Designing a minibinder against a Maf-like protein from Rhabditida

The site on this Maf-like protein from Rhabditida poses a mixed chemical problem. A strand rich in valine and isoleucine offers greasy side chains to bury, yet its backbone needs hydrogen-bond partners, and charged residues flank it at both ends. A binder has to accommodate both kinds of chemistry in a small space.

Target sequence: MKRNNEKYDVIIASDTVIYFDGEIVGKPEDAKDAFRTLQRLRGKEHLVYTGVALGYSDGSEEVFTEETRVEFGDYPDRIIKQYVDSGEPLTRAGSYGIQEYGAVFVRAIHGCFSNVVGLPIYRVHSALVAKGIL

Starting binder, 91 residues: EYVTITINGKEYKIRLSDLNKFIGDDSNAYVLLRAYDDDDDDDEWVLVGLYYDDDGDLDFLLLVVFDDHSKPITVTVDVNGKEREIIIPPR

At the start, binder strand 3 pairs with the target strand from V10 to S14, while binder helix 1 lies over target I11. Each step mutates the baseline, meaning the best design so far. All structures and outcomes come from computer prediction, and none is measured.

Step 1. The mutations are Y30H, R34K, D41E and L47Y. Binder Y30 shares backbone hydrogen bonding with target I12 and rests against I12 and L119, binder L47 grazes the same pair, and the other two lack stable contacts. The variant is predicted to engage the target less strongly than the baseline does. It cannot be placed reliably. Histidine may cover the hydrophobic patch poorly, but the mutations cannot be separated.

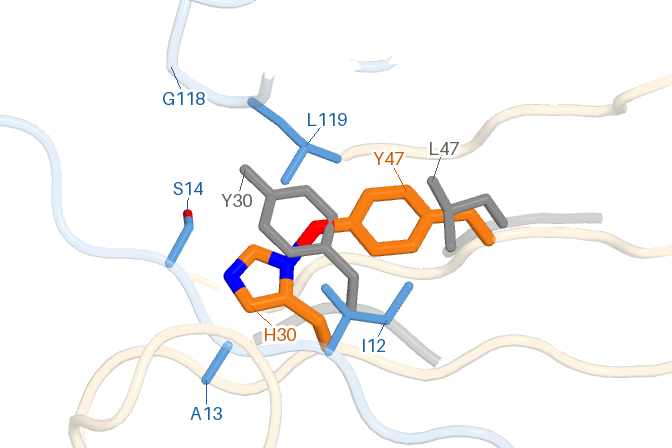
Y30H and L47Y, laid onto the earlier pose near target I12 and L119, with old side chains gray, new ones orange and target residues blue. The close-ups each come from a single predicted structure, whose polar contacts are dashed; the text goes by what most predictions agree on, which may be fewer bonds.

Step 2. Y30E and L32M alter the pairing strand, where binder Y30 covers target I12 and L119, and binder L32 bonds to the backbone of target V10 and touches V10, L128 and L134. When they are introduced, predicted binding declines. No dependable pose emerges. A carboxylate among hydrophobic side chains is a plausible cost, though methionine may contribute.

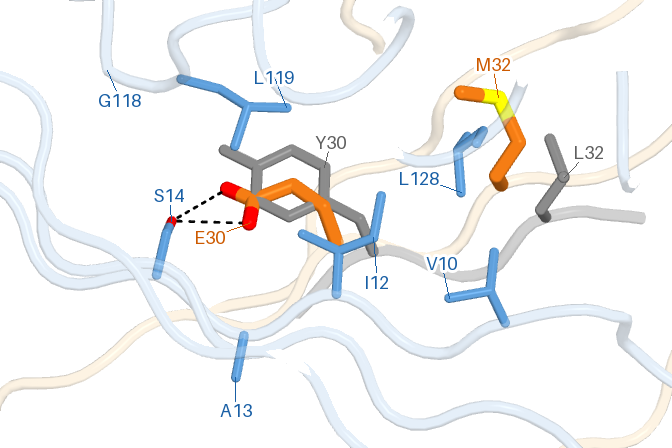
Y30E and L32M near target V10, I12, L119 and L128.

Step 3. L19I, F22Y, I23A and D26E fall in helix 1 and the following loop. Binder F22 sits on target I11, A13 and G55, binder L19 brushes I11, and the loop pair has no lasting contact. As a result of these mutations, predicted affinity increases, and all are carried forward. Y22 keeps a ring against target I11 and G55 and adds a hydrogen bond to target E61. That bond may help, although the other new residues also touch the target lightly.

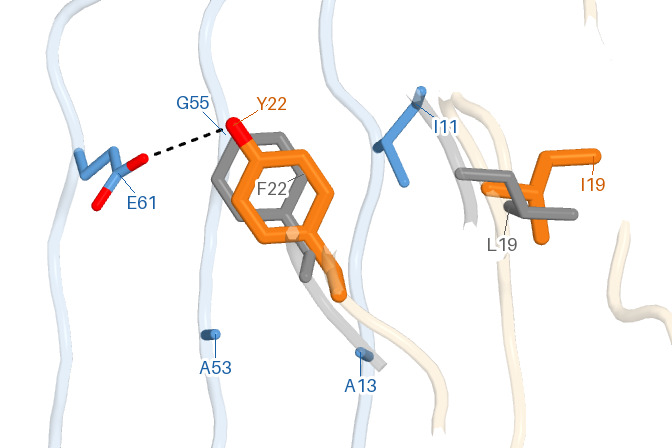
F22Y and L19I near target I11, A13, G55 and E61.

Step 4. K21Y replaces a binder lysine that skims target E61. L32F replaces the leucine that bonds to the backbone of target D9 and V10 and nestles against V10 and L128. In modelled binding, the baseline has a large advantage. The variant has no trustworthy placement. A rigid ring may crowd the paired strands, or the positive charge near target E61 may be missed.

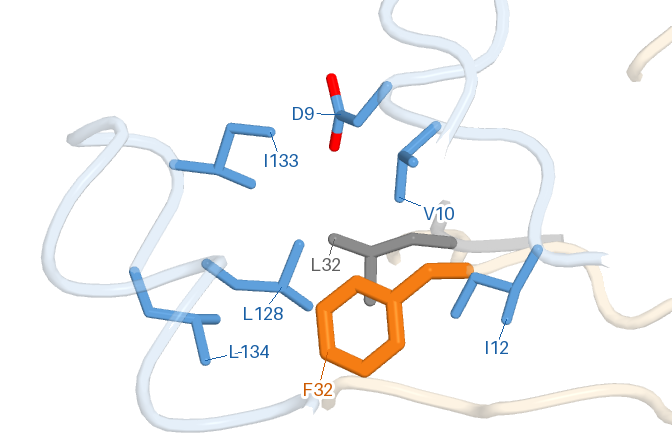
L32F near target V10, L128 and L134.

Step 5. The binder receives E11Q, at a position with no stable contact, and L33I, where leucine leans on target Y8. The computed outcome for binding is essentially no change, so the baseline stays. Q11 grazes target N5 and E6, I33 still meets Y8, and binder R34 gains a backbone hydrogen bond to target D9. These additions bring no evident net benefit.

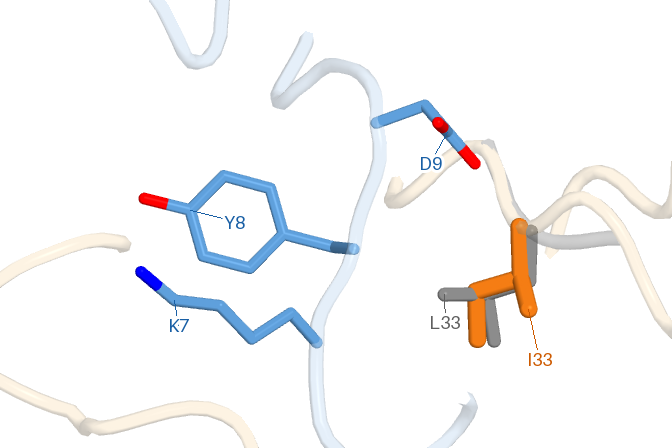
L33I beside target K7, Y8 and D9.

Step 6. E26L and N28Q replace a binder glutamate that brushes target D15 and an asparagine whose backbone bonds to target S14. Versus the baseline, the variant is expected to bind about equally well, and it is not kept. Q28 preserves the bond, as main-chain pairing often allows. L26 leaves the target, and binder L32 loses its backbone bond to target D9, at little apparent cost.

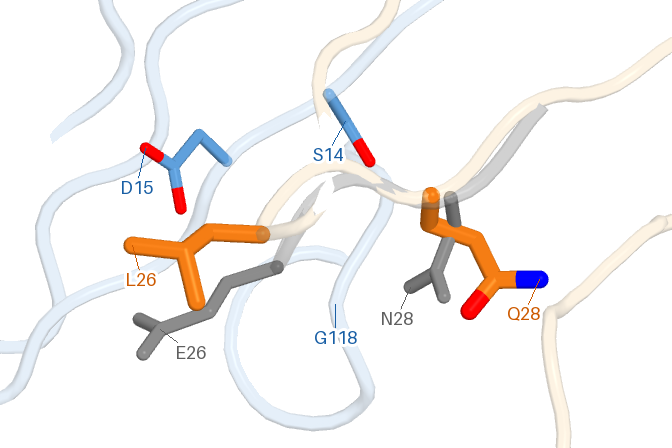
N28Q and E26L near target S14, D15 and G118.

Step 7. E11Q is paired with G49E, and neither old residue has a persistent contact. The variant is predicted to engage the target more strongly and becomes the baseline. The backbone of Q11 now bonds to target R3, N5 and E6, and binder Y12 reaches target Y8, while E49 stays out of contact. Holding the target's N-terminal segment probably helps. Since E11Q gives no gain alongside L33I in step 5, it cannot take sole credit.

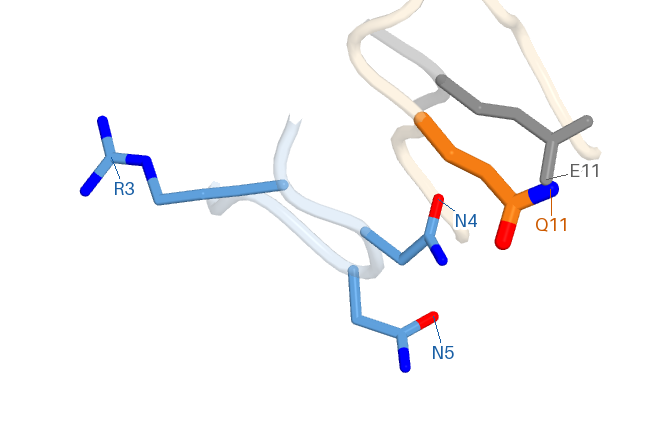
E11Q beside target R3, N4 and N5.

Step 8. Next come Y12I, D18S and Y36H. Binder Y12 lies along target E6, K7 and Y8, D18 lightly touches target Y8 and I11, and Y36 has no regular partner. With these introduced, modelled binding declines. Binder I12 retains only target K7, and binder W45 loses a hydrogen bond to target D9. Isoleucine may span the N-terminal segment less well than a broad ring does.

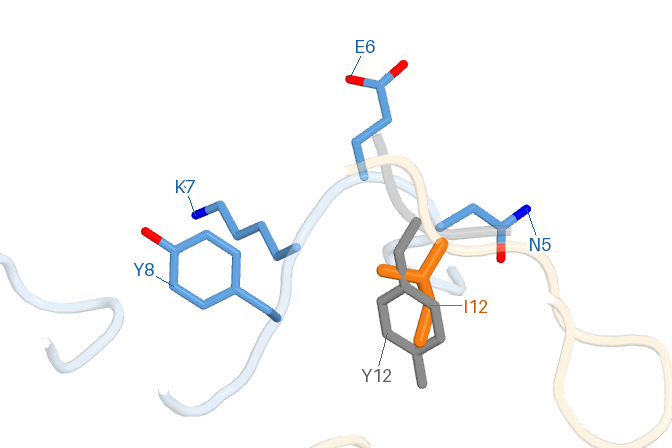
Y12I beside target E6, K7 and Y8.

Step 9. L33I is combined with E85K. Binder L33 rests on target Y8, and E85 has no stable contact. As a result, computed affinity decreases sharply. I33 slips from Y8 and only grazes target D9, binder Y12 also leaves Y8, and K85 finds no partner. L33I is tolerated in step 5, so the charge reversal or the changed baseline may matter; the contacts do not settle which.

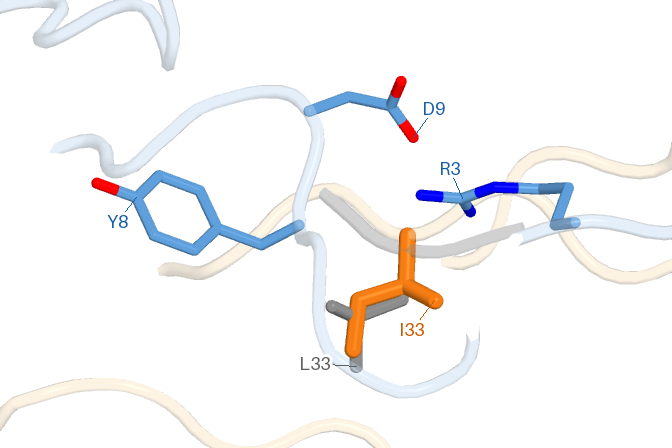
L33I near target R3, Y8 and D9.

Step 10. The mutations are I19V, E26H and F66N. Binder F66 meets target I121, H125 and L134, while I19 skims target I11 and E26 skims target S14, D15 and K27. The predicted advantage in binding goes to the baseline. N66 has no lasting contact, and binder Y22 loses its hydrogen bond to target E61. A polar amide may suit the surroundings of position 66 poorly, though it is not tested alone.

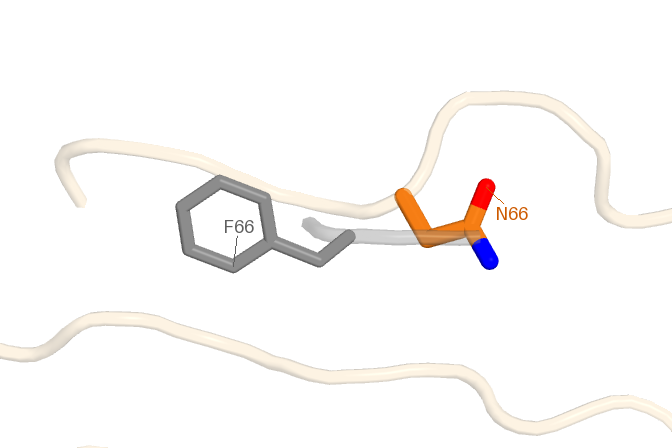
F66N, with the old binder laid onto the new pose and no target residue near enough to draw.

Step 11. The binder receives K13L, Y30F, D38R and L63F. K13 brushes target N5 and E6, Y30 holds target I12 and L119, D38 has no stable contact, and L63 grazes target L119 and I121. The modelled outcome for binding is a decline. F30 keeps the tyrosine's contacts and F63 settles against L119 and I121, but binder Y12, Y22 and L32 lose contacts with target Y8, A53 and D9, respectively. Those losses may outweigh the added hydrophobic contact.

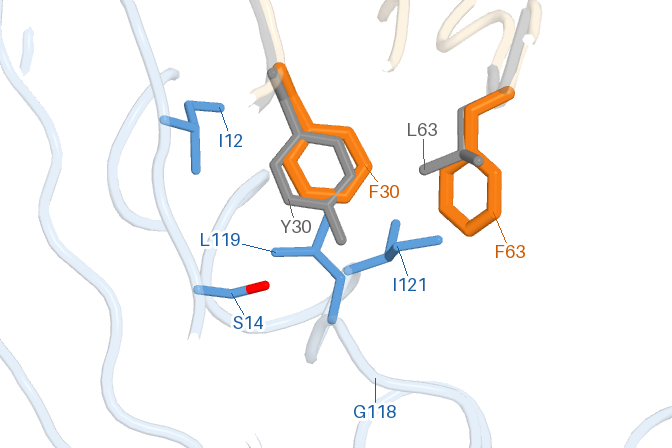
Y30F and L63F near target I12, L119 and I121.

Step 12. L16I, L62S and S70P all replace binder residues without steady contacts. The variant is expected to bind better than the baseline and replaces it. The new residues also stay off the target. Elsewhere, binder S27 meets target D15 and binder R34 and W45 engage target D9, while binder Y12 gives up target K7 and Y8. The effect is presumably indirect, and the contacts do not explain it.

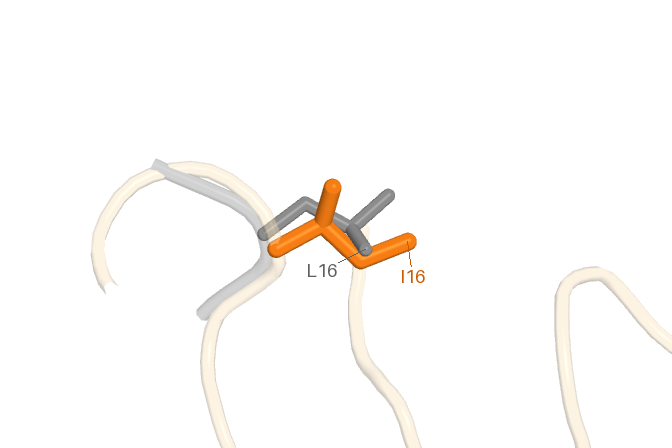
L16I, with no target residue close enough to be shown.

Step 13. K10R, N28Q and Y30P go in together. Binder K10 grazes target N4, N28 pairs with the backbone of target S14, and Y30 pairs with target I12 while covering I12 and L119. The variant is predicted to engage the target far less strongly. Its position on the target is unresolved. N28Q is tolerated in step 6, which points toward proline: it has neither a backbone NH for pairing nor an aromatic ring.

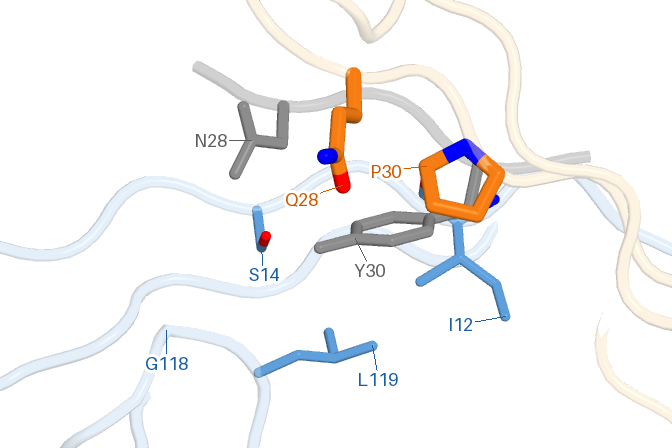
Y30P and N28Q near target I12, S14 and L119.

Step 14. The mutations are Y22F and R34Y. Binder Y22 covers target I11, A53 and G55 and hydrogen-bonds to E61, while R34 forms hydrogen bonds involving backbone atoms with target D9 and I133. When both are introduced, computed binding falls steeply. F22 keeps the ring contacts without the hydrogen bond, and Y34 trades its bonds for contact with target M1. Binder Q11 also releases target E6. The lost polar links are a likely cause, with their shares unknown.

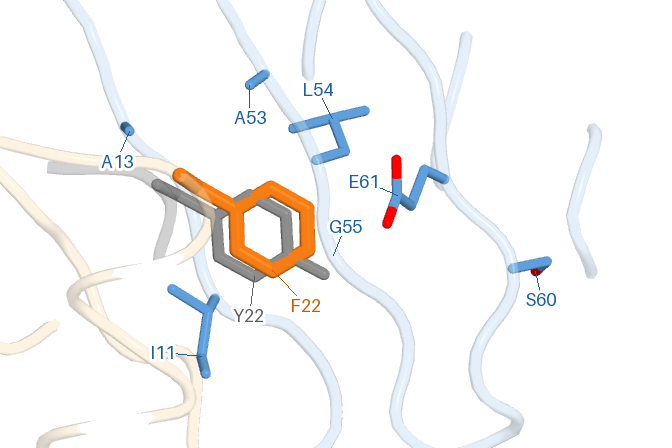
Y22F near target I11, A53, G55 and E61.

Step 15. W45I and F66L each replace a binder aromatic. W45 touches target D9, I133 and L134, whereas F66 has no stable contact in this baseline. As a result, predicted affinity increases, and both are kept. I45 touches only L134, L66 stays clear, and binder I19 closes onto target I11. Smaller hydrophobic side chains may let the binder seat more snugly.

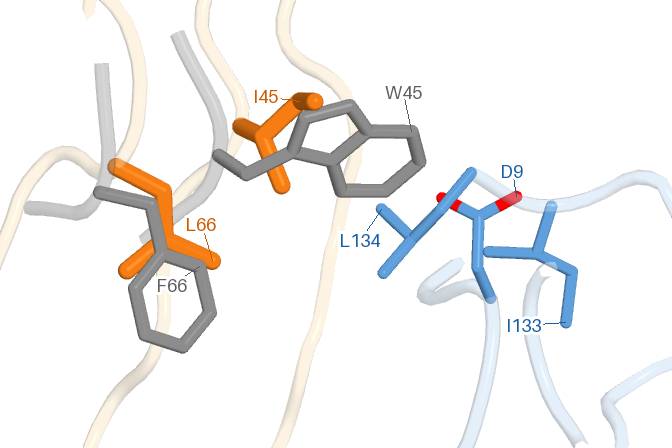
W45I and F66L near target D9, I133 and L134.

Step 16. This step makes I19V, A23N, S27E and Y36R. Binder I19 rests on target I11 and S27 on target D15, while A23 and Y36 skim target A13 and R3, respectively. Modelled binding favors the baseline by a wide margin. E27 forms a salt bridge with target K27, but V19 hardly reaches I11 and binder N28 loses its backbone bond to target S14. The salt bridge may come at the expense of strand pairing.

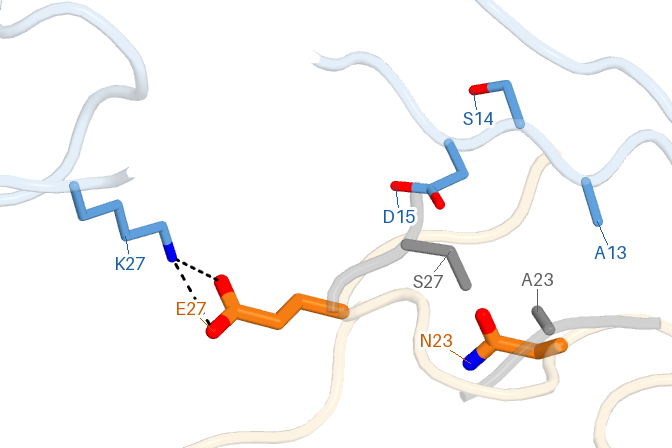
S27E and A23N near target A13, S14, D15 and K27.

Step 17. The binder receives I14Y, E26G, N28T and I45V. I14 lies against target Y8, E26 brushes target D15, N28 pairs with target S14, and I45 contacts target L134. The expected outcome for binding is a decline. T28 keeps the pairing and Y14 hydrogen-bonds to target D9, but Y14 and binder V31 leave Y8, V45 only grazes L134, and binder L32 loses its backbone bond to D9. Looser nonpolar contact and pairing may be responsible.

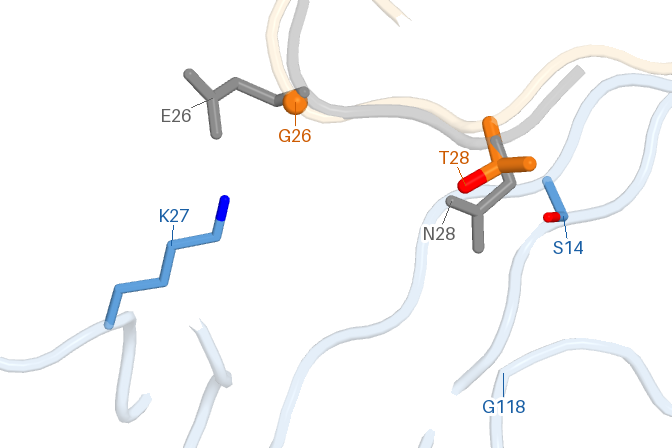
N28T and E26G near target S14, K27 and G118.

Step 18. The mutations are I19L, Y22P, E26V and Y36D. Binder I19 and Y22 both cover target I11, and Y22 also bonds to target E61. E26 and Y36 lightly touch target D15 and R3, respectively. Versus the baseline, the variant is predicted to bind much worse. No reliable complex emerges. Proline is the leading suspect, since it removes both ring and hydroxyl and can distort the helix.

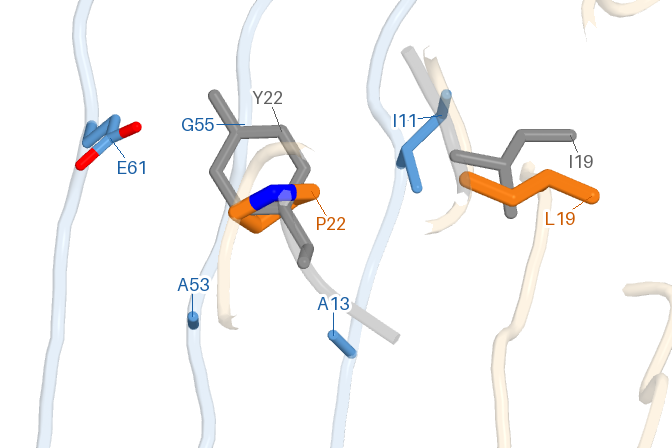
Y22P and I19L near target I11, A53, G55 and E61.

Step 19. L33I is paired with D57K. Binder L33 leans on target Y8, and D57 has no lasting contact. The variant is computed to engage the target about as strongly as the baseline does, and it is not adopted. I33 keeps Y8 and K57 finds no partner, while binder R34 comes near the like charge of target R3. Either aliphatic isomer seems able to serve here.

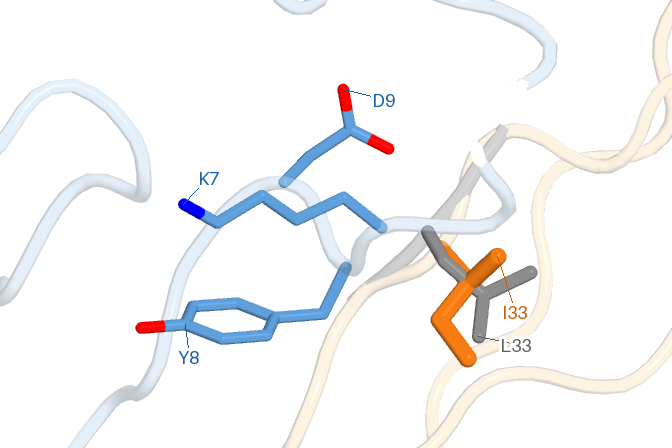
L33I next to target K7, Y8 and D9.

The best design is the step 15 variant, which accumulates the mutations of steps 3, 7, 12 and 15. Its interface is modelled with confidence, and it is predicted to bind far better than the starting binder.

Final binder: EYVTITINGKQYKIRISDINKYAGDESNAYVLLRAYDDDDDDDEIVLVELYYDDDGDLDFLSLVVLDDHPKPITVTVDVNGKEREIIIPPR

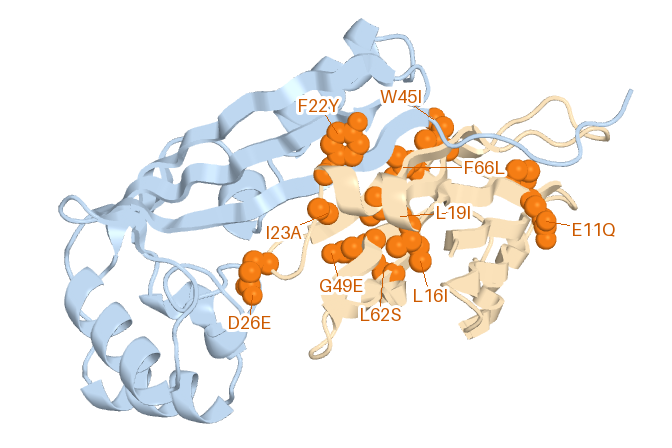
The whole final complex, with the target pale blue, the binder pale orange and side chains that differ from the start as orange spheres.

The predictions favor a binder that pairs its backbone with target D9, V10, I12 and S14, through positions 28, 30 and 32. Position 28 tolerates glutamine as well as asparagine. Position 30 appears to need an aromatic ring over target I12 and L119, and position 32 a leucine against target V10. In helix 1, the favored residues are I19 on target I11 and Y22, whose ring covers that same patch while its hydroxyl reaches target E61, also the salt-bridge partner of binder K21.

At the margins, the predictions favor binder Q11 and Y12 along target E6, aliphatic residues at 14, 31 and 33 against target Y8, R34 bonding to target D9 and I133, and isoleucine at 45 against target L134. They argue against proline at 22 or 30, histidine or glutamate at 30, a ring at 32, valine at 19 or 45, and new peripheral contacts that cost backbone pairing. Because every step combines mutations, each preference for a single residue remains an inference.